Client: A proline on a helix of my target, an isochorismatase-like domain-containing protein from Bacillota, sits against the strands of a 63-residue minibinder.

The target is: MTSTALMIVDVQNAMFADPELPLHNGEQVLNNIQRLLQKAREDGLPVIYIQHTSKSDDEFSEGKPTWHIHPSIAPQPNESVVRKSSWDAFYQTELLNKLQELNIQKLVICGMQTEFCLDTTSRGAYSLGYHHNVLISDAHSTFDSKVLPAADIIKHHNQMLGGRFVQLIKTEDILAKGFN

The starting binder is: MLKLKLVQMVGKYLILYLKDENGKKKFKYYPKNTPSSKMKIDDDKNLIPFETIEEAREYVKKQ

Modelled complex:
């Protein structure tokens, strides 16, 4: 039996702050993450938040309103928060140490942004030996880029990451079958 | 004590939507480049004298 954790990547106020640059299906994705969080807590799973924390004085600077984890999924005292300043949540952070301390063998991954921190962290986890991870295919999102609409980026990354670095599962399916 | 419920950008400003213990809506605003140490949510500074997001947005646009 592997130990499983829910990992929530960079779901911070800055991602939702600009009404002129909305996350694709941002409200639905946030609702999916809230439901995953509730289920994880009911099932007694460890929950690990990744919180991007910029070294420069921008919207991800520690203590700014934009830097805080979204209040609808606020961490409880017994849940871990790992801060990072790069895209890969393992790079120069305590994440690997935390996973080993908690005896975690499998991550259920959601959050932002599909083609940045979520992508690099999923690949990084695989390279570190986490070969049974799950990406919740409808619980990550991003913004439109100058090249591709966000919907296409999300679809592409599900197709690319799934079956190679992660197993894909939809929110409704994991809520029905459990995190096992 | 005020709890942060929403952060929204309006031009060069951030609007903070807050609720007090009784559920009453309050809004504050800061220039986007305000240092972290100067963005206090629990004082009476930078209050927007309106109780809807629409009014708060219009107020900030005039600042």
């Amino acid at each position: 039996m592997t130990s499983t954790a829910l990992m929530i990547v960079d779901v911070q106020n800055a991602m939702f702050a600009d009404p002129e640059l909305p996350l694709h299906n941002g409200e639905q994705v946030l609702n999916n993450i809230q439901r995953l969080l509730q289920k994880a807590r009911e099932d007694g799973l460890p929950v690990i938040y990744i919180q991007h924390t910029s070294k420069s004085d921008d919207e991800f600077s520690e203590g700014k309103p934009t830097w805080h984890i979204h209040p609808s999924i606020a961490p409880q005292p017994n849940e871990s928060v790992v801060r990072k300043s790069s895209w890969d949540a393992f790079y120069q952070t305590e994440l690997l140490n935390k996973l080993q301390e908690l005896n975690i063998q499998k991550l259920v991954i959601c959050g932002m942004q599909t083609e940045f921190c979520l992508d690099t962290t999923s690949r990084g986890a695989y390279s570190l030996g986490y070969h049974h991870n799950v990406l919740i295919s409808d619980a990550h999102s991003t913004f439109d880029s100058k090249v591709l609409p966000a919907a296409d980026i999300i679809k592409h990354h599900n197709q690319m990451l799934g079956g190679r670095f992660v197993q894909l599962i939809k929110t409704e399916d994991i809520l029905a079958k459990g995190f096992n | 004590m005020l709890k942060l419920k929403l952060v929204q950008m309006v031009g060069k400003y951030l609007i903070l939507y807050l609720k007090d213990e009784n559920g009453k809506k309050k809004f504050k605003y800061y220039p986007k480049n305000t240092p972290s140490s100067k963005m206090k949510i629990d004082d009476d500074k930078n209050l927007i004298p309106f109780e809807t997001i629409e009014e708060a947005r219009e107020y900030v646009k005039k600042q």

Consultant: That is the target's P65. All structures and effects here come from computation, not from experiment.

Client: On the binder's second strand, L14 rests on target T66 and L16 on P65. Is L14N/L16V likely to harm binding?

Consultant: Yes, it is predicted to be harmful. No reliable pose emerges. Polar asparagine may cover T66 poorly, but this mutant cannot separate the two replacements.

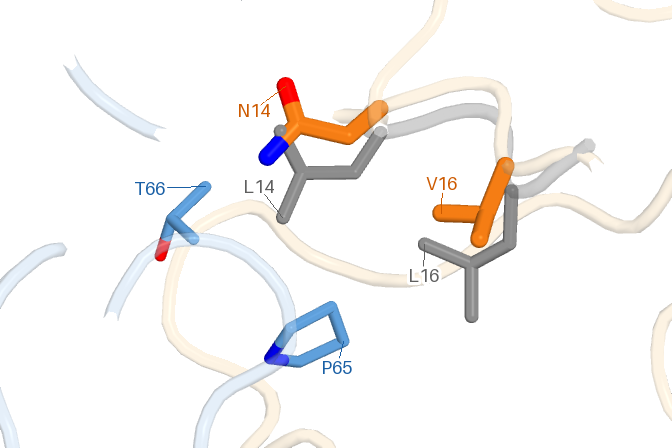
L14N/L16V overlaid on the earlier pose near target P65 and T66, with old side chains gray, new ones orange and target residues blue. Here and below, any dashes link polar atoms that lie close in one sampled model; a bond that most other predictions lack is treated as absent in the text.

Client: Binder L4, on the first strand, lies against target P65, while loop residue P35 grazes target D57 and K64. Tell me what L4M/P35K does to affinity.

Consultant: It leaves predicted affinity about unchanged. The mutant's placement is uncertain, so contacts cannot explain why. The starting design remains the running best.

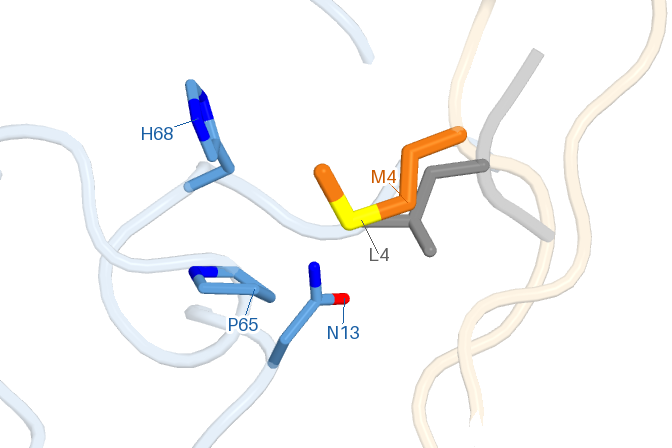
L4M beside target N13, P65 and H68.

Client: L14R/R57K changes the leucine on target T66 and a binder helix arginine that just reaches target P19. Is it expected to increase affinity?

Consultant: No; a decrease is expected, with no dependable pose. R57K keeps its charge, so I suspect the charge introduced at the nonpolar position 14, though neither replacement is tested alone.

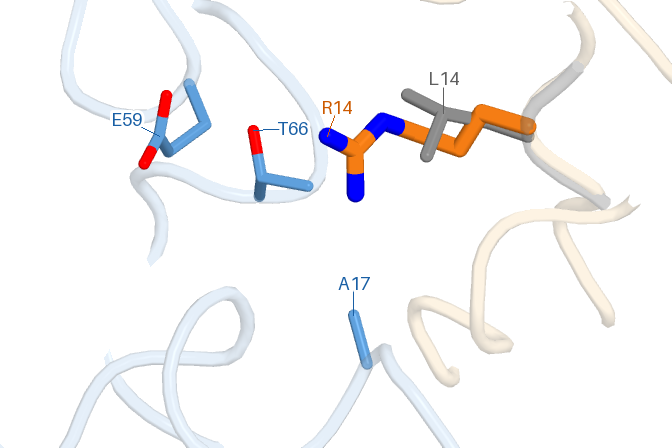
L14R overlaid on the earlier pose near target A17, E59 and T66.

Client: Is binding diminished by L4I alone, which replaces the first-strand leucine touching target P65?

Consultant: No; predicted binding is enhanced, and this becomes the running best. Binder I4 still meets P65. Isoleucine is as large as leucine but branches nearer the backbone, which generally suits strands and may fit the proline ring better.

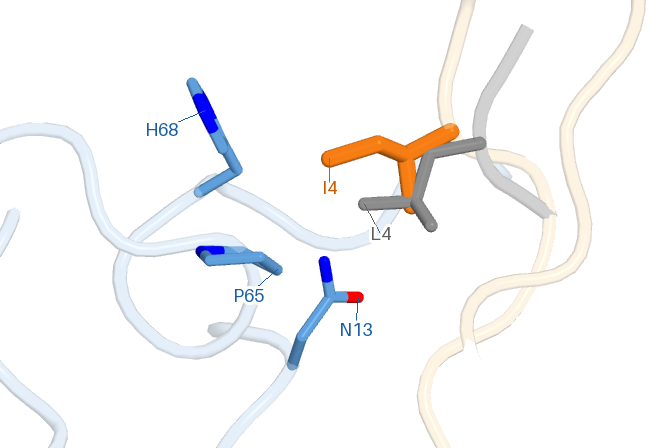
L4I beside target N13, P65 and H68.

Client: Binder V7, on the first strand, contacts target N13 and P65, and binder L14 covers T66. Does binding survive V7R/L14P intact?

Consultant: No, it is predicted to weaken greatly, and the binder cannot be placed reliably. Arginine probably crowds the valine's space, while proline lacks the backbone NH used in strand pairing. Either could be responsible.

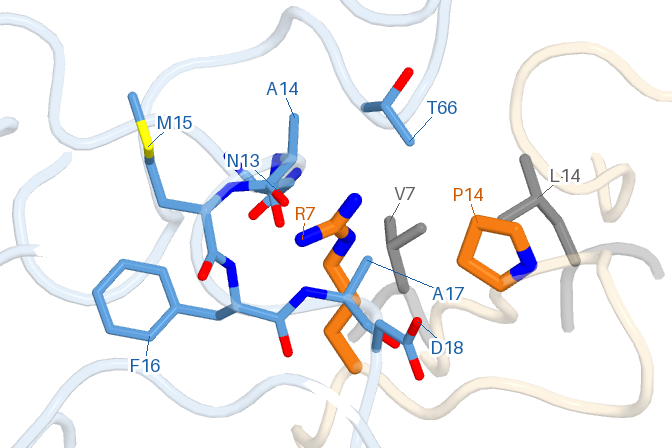
V7R/L14P overlaid on the earlier pose near target N13 through D18 and T66.

Client: Binder L16 touches target P65, while the binder's loop residue S36 hydrogen-bonds to target S61 and leans on K64. Is L16I/S36Y likely to be harmful?

Consultant: Yes, the prediction is weaker binding. Binder I16 keeps the P65 contact and binder I41 joins it. Y36 lies on target G63 and K64 without the hydrogen bond. The added contacts do not explain the decline, though the bulky ring may shift the loop.

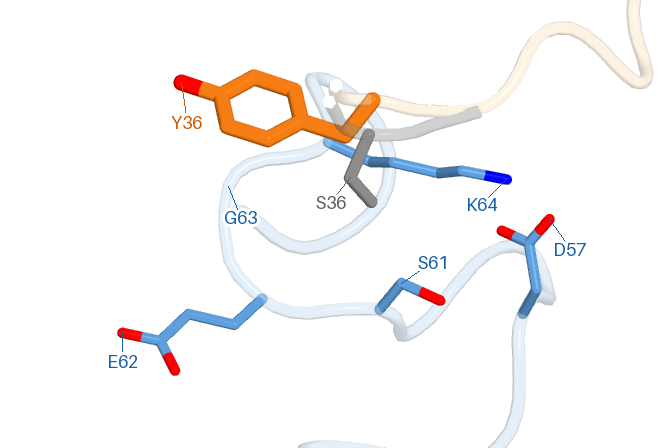
S36Y beside target D57 and S61 through K64.

Client: Binder M9 sits against target A17 and D18, with a backbone-to-backbone hydrogen bond to A17. M39, in a binder loop, covers target K64 and P65. What does M9K/M39Q do to affinity?

Consultant: It sharply lowers predicted affinity, leaving no trustworthy pose. Both methionines give way to more polar side chains, which are probably costlier to shield from water.

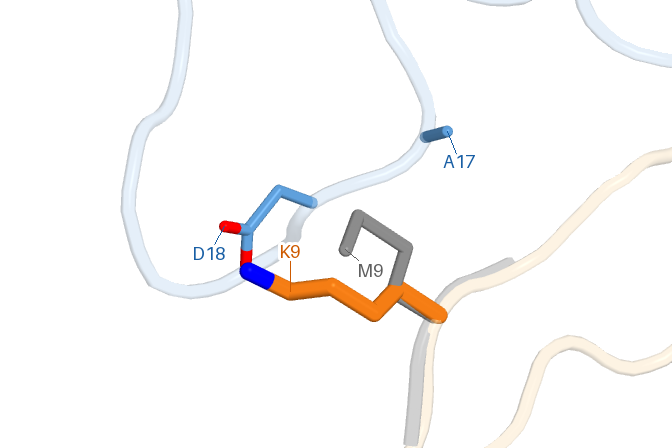
M9K overlaid on the earlier pose near target A17 and D18.

Client: Binder Q8 rests on P19 in a target loop, and binder S36 contacts target S61 and K64. Should Q8D/S36R increase affinity?

Consultant: No; a large decrease is expected. The pose is unresolved. Short, charged aspartate may be a poor partner for P19, and arginine may be too bulky or be repelled by K64.

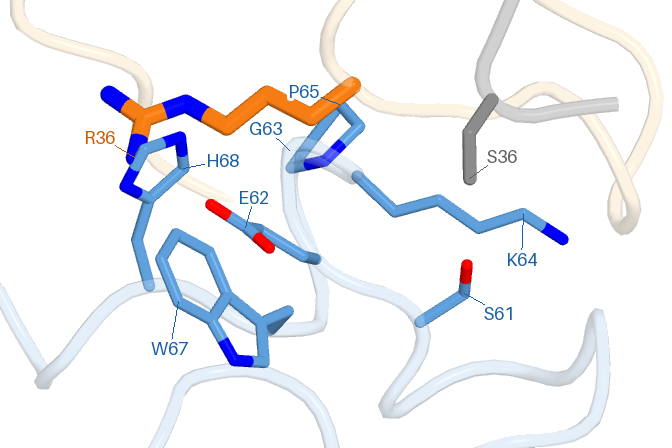
S36R overlaid on the earlier pose near target S61 through H68.

Client: Is binding diminished with just Q8N, at the glutamine lying on target P19?

Consultant: Yes, it is predicted to be diminished, with no clear pose. Asparagine keeps the amide but is one carbon shorter, suggesting that glutamine's reach matters. Asparagine is also less at home in a strand.

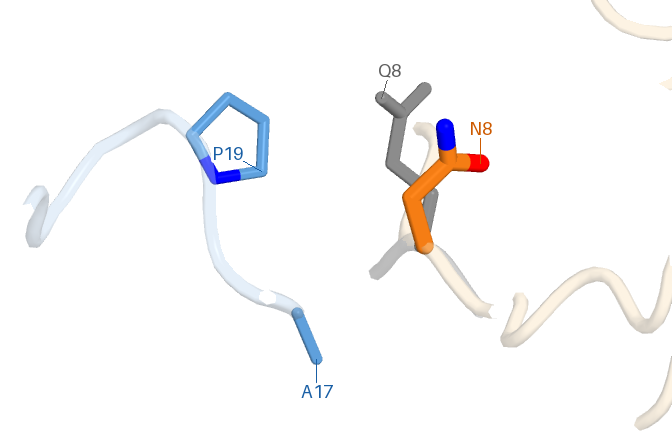
Q8N beside target A17 and P19.

Client: L16V/S36A shortens the leucine on target P65 and the serine bonded to target S61. Does binding survive intact?

Consultant: Yes, and it improves in the prediction, so both join L4I in the running best. V16 stays on P65, A36 rests on target K64, and binder I4 gains target H68. The S61 hydrogen bond is gone, so it appears dispensable. Smaller side chains may let the binder settle closer, although I cannot credit either alone. This also points to L14N as the likelier problem in L14N/L16V.

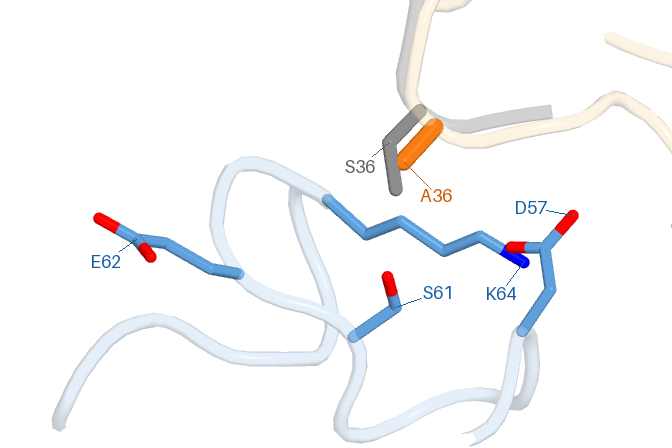
S36A beside target D57, S61, E62 and K64.

Client: Binder V16 now touches target P65, and binder M39 spans K64 and P65. Is V16I/M39W likely to hurt binding?

Consultant: Yes, severe harm is predicted, and no convincing pose appears. Both replacements add bulk around the same proline, so crowding is plausible, especially from tryptophan.

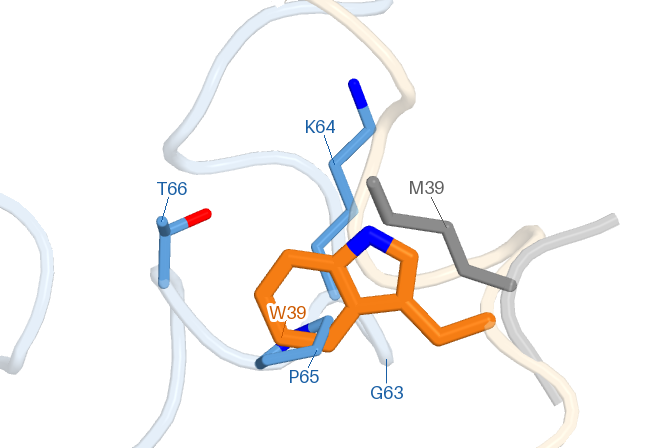
M39W overlaid on the earlier pose near target G63 through T66.

Client: Binder K5, on the first strand, brushes target P71, and the backbone of binder T34 hydrogen-bonds to target K64. Tell me what K5Q/T34A does to affinity.

Consultant: It raises computed affinity, and both are carried into the running best. Q5 still only brushes P71, and A34 keeps the loop's backbone bond, so the contacts leave the gain unexplained.

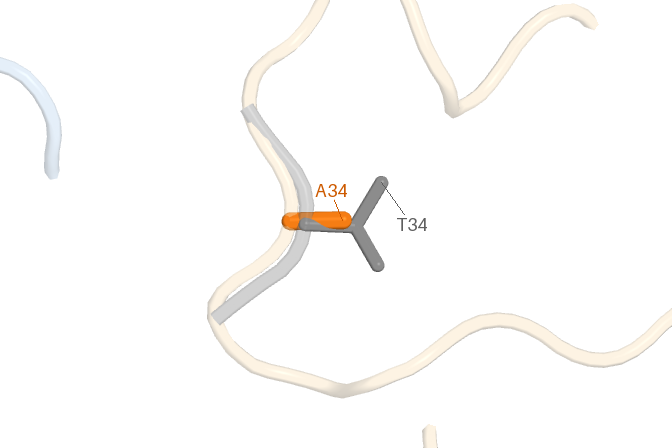
T34A, with no target residue near enough to be drawn.

Client: Binder P35 lightly touches target D57 and K64, while binder M39 lies across K64 and P65. Is P35E/M39I expected to increase affinity?

Consultant: No; a decrease is expected. E35 puts a negative charge near D57. I39 keeps P65 but loses K64, although binder I41 now reaches P65. Repulsion and the lost packing could both contribute.

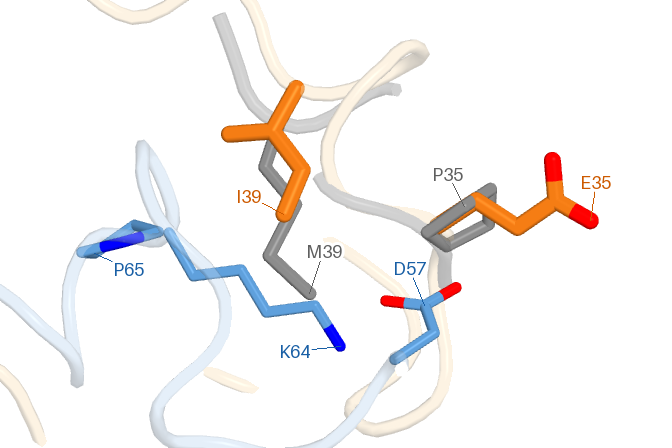
P35E/M39I beside target D57, K64 and P65.

Client: Binder V7 nestles against target N13 and P65, and binder A34 bonds through its backbone to K64. Is binding diminished in V7S/A34W?

Consultant: Yes, predicted binding is greatly diminished, with the placement uncertain. Serine probably gives up valine's nonpolar packing, and tryptophan may disturb the loop. Both mutants that replace V7 fare very poorly, but each carries another replacement.

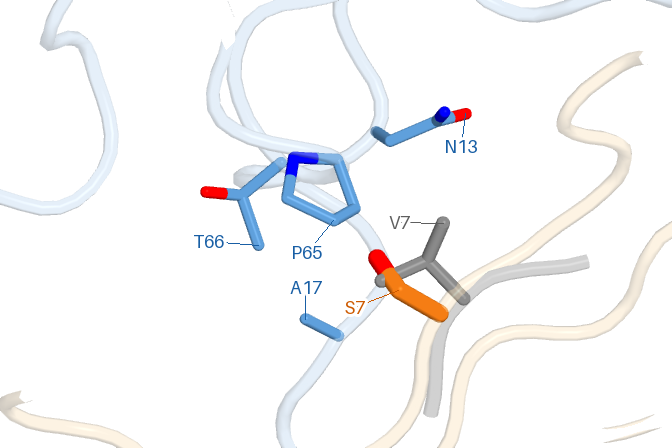
V7S beside target N13, A17, P65 and T66.

Client: Binder I4 contacts target P65 and H68, and binder Q8 contacts P19. Does binding survive I4F/Q8F intact?

Consultant: No, modelled binding weakens. F4 keeps both partners and adds target P71, but F8 loses P19 and only skims target A17. That loss may outweigh the gain, or the ring at position 4 may itself fit less well.

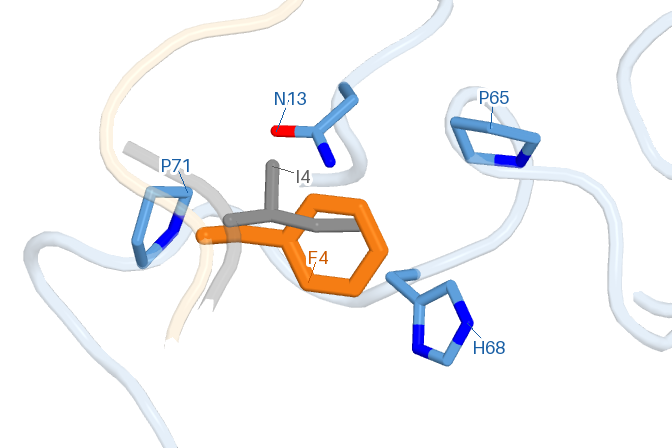
I4F beside target N13, P65, H68 and P71.

Client: I4V trims the isoleucine resting on target P65 and H68. Is that likely to be harmful?

Consultant: Yes, it is predicted to be harmful. V4 loses both contacts and merely grazes target P71. Valine also branches near the backbone, so branching alone seems insufficient without isoleucine's extra carbon.

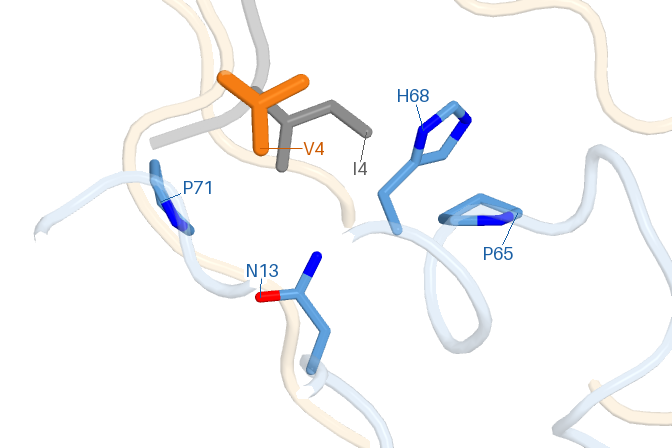
I4V beside target N13, P65, H68 and P71.

Client: Which design is best overall?

Consultant: The one carrying L4I/K5Q/L16V/T34A/S36A. Its predicted binding is far better than the starting design's, and its interface is modelled with confidence.

Its sequence is: MLKIQLVQMVGKYLIVYLKDENGKKKFKYYPKNAPASKMKIDDDKNLIPFETIEEAREYVKKQ

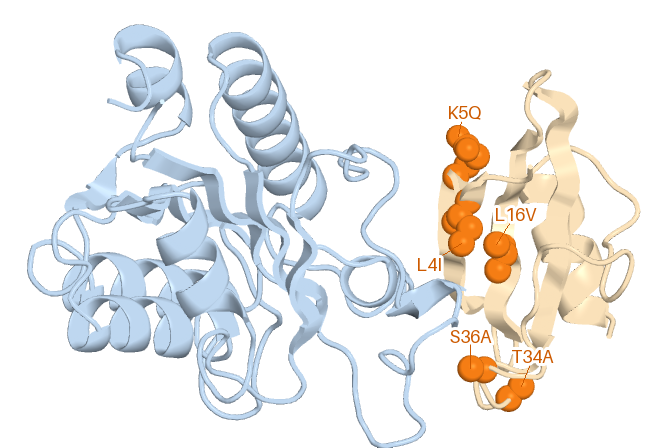
The whole final complex, with the target pale blue, the binder pale orange and side chains that differ from the start as orange spheres.

Client: What does this target want from a binder?

Consultant: The predictions favor closely fitted nonpolar side chains around target P65, supplied by binder I4, V7, L14, V16 and M39. The evidence is cleanest at position 4, where isoleucine beats both leucine and valine. Toward target A17, D18 and P19, they favor keeping binder M9, with its backbone hydrogen bond, and the reach of binder Q8. Beside target K64, alanines suit binder positions 34 and 36.

They disfavor shortening binder residues 4 or 8. Less certainly, since these replacements come in pairs, they argue against polar or charged residues at 7, 9, 14 and 39, proline in the second strand, bulky side chains at 34, 36 and 39, and a negative charge next to target D57.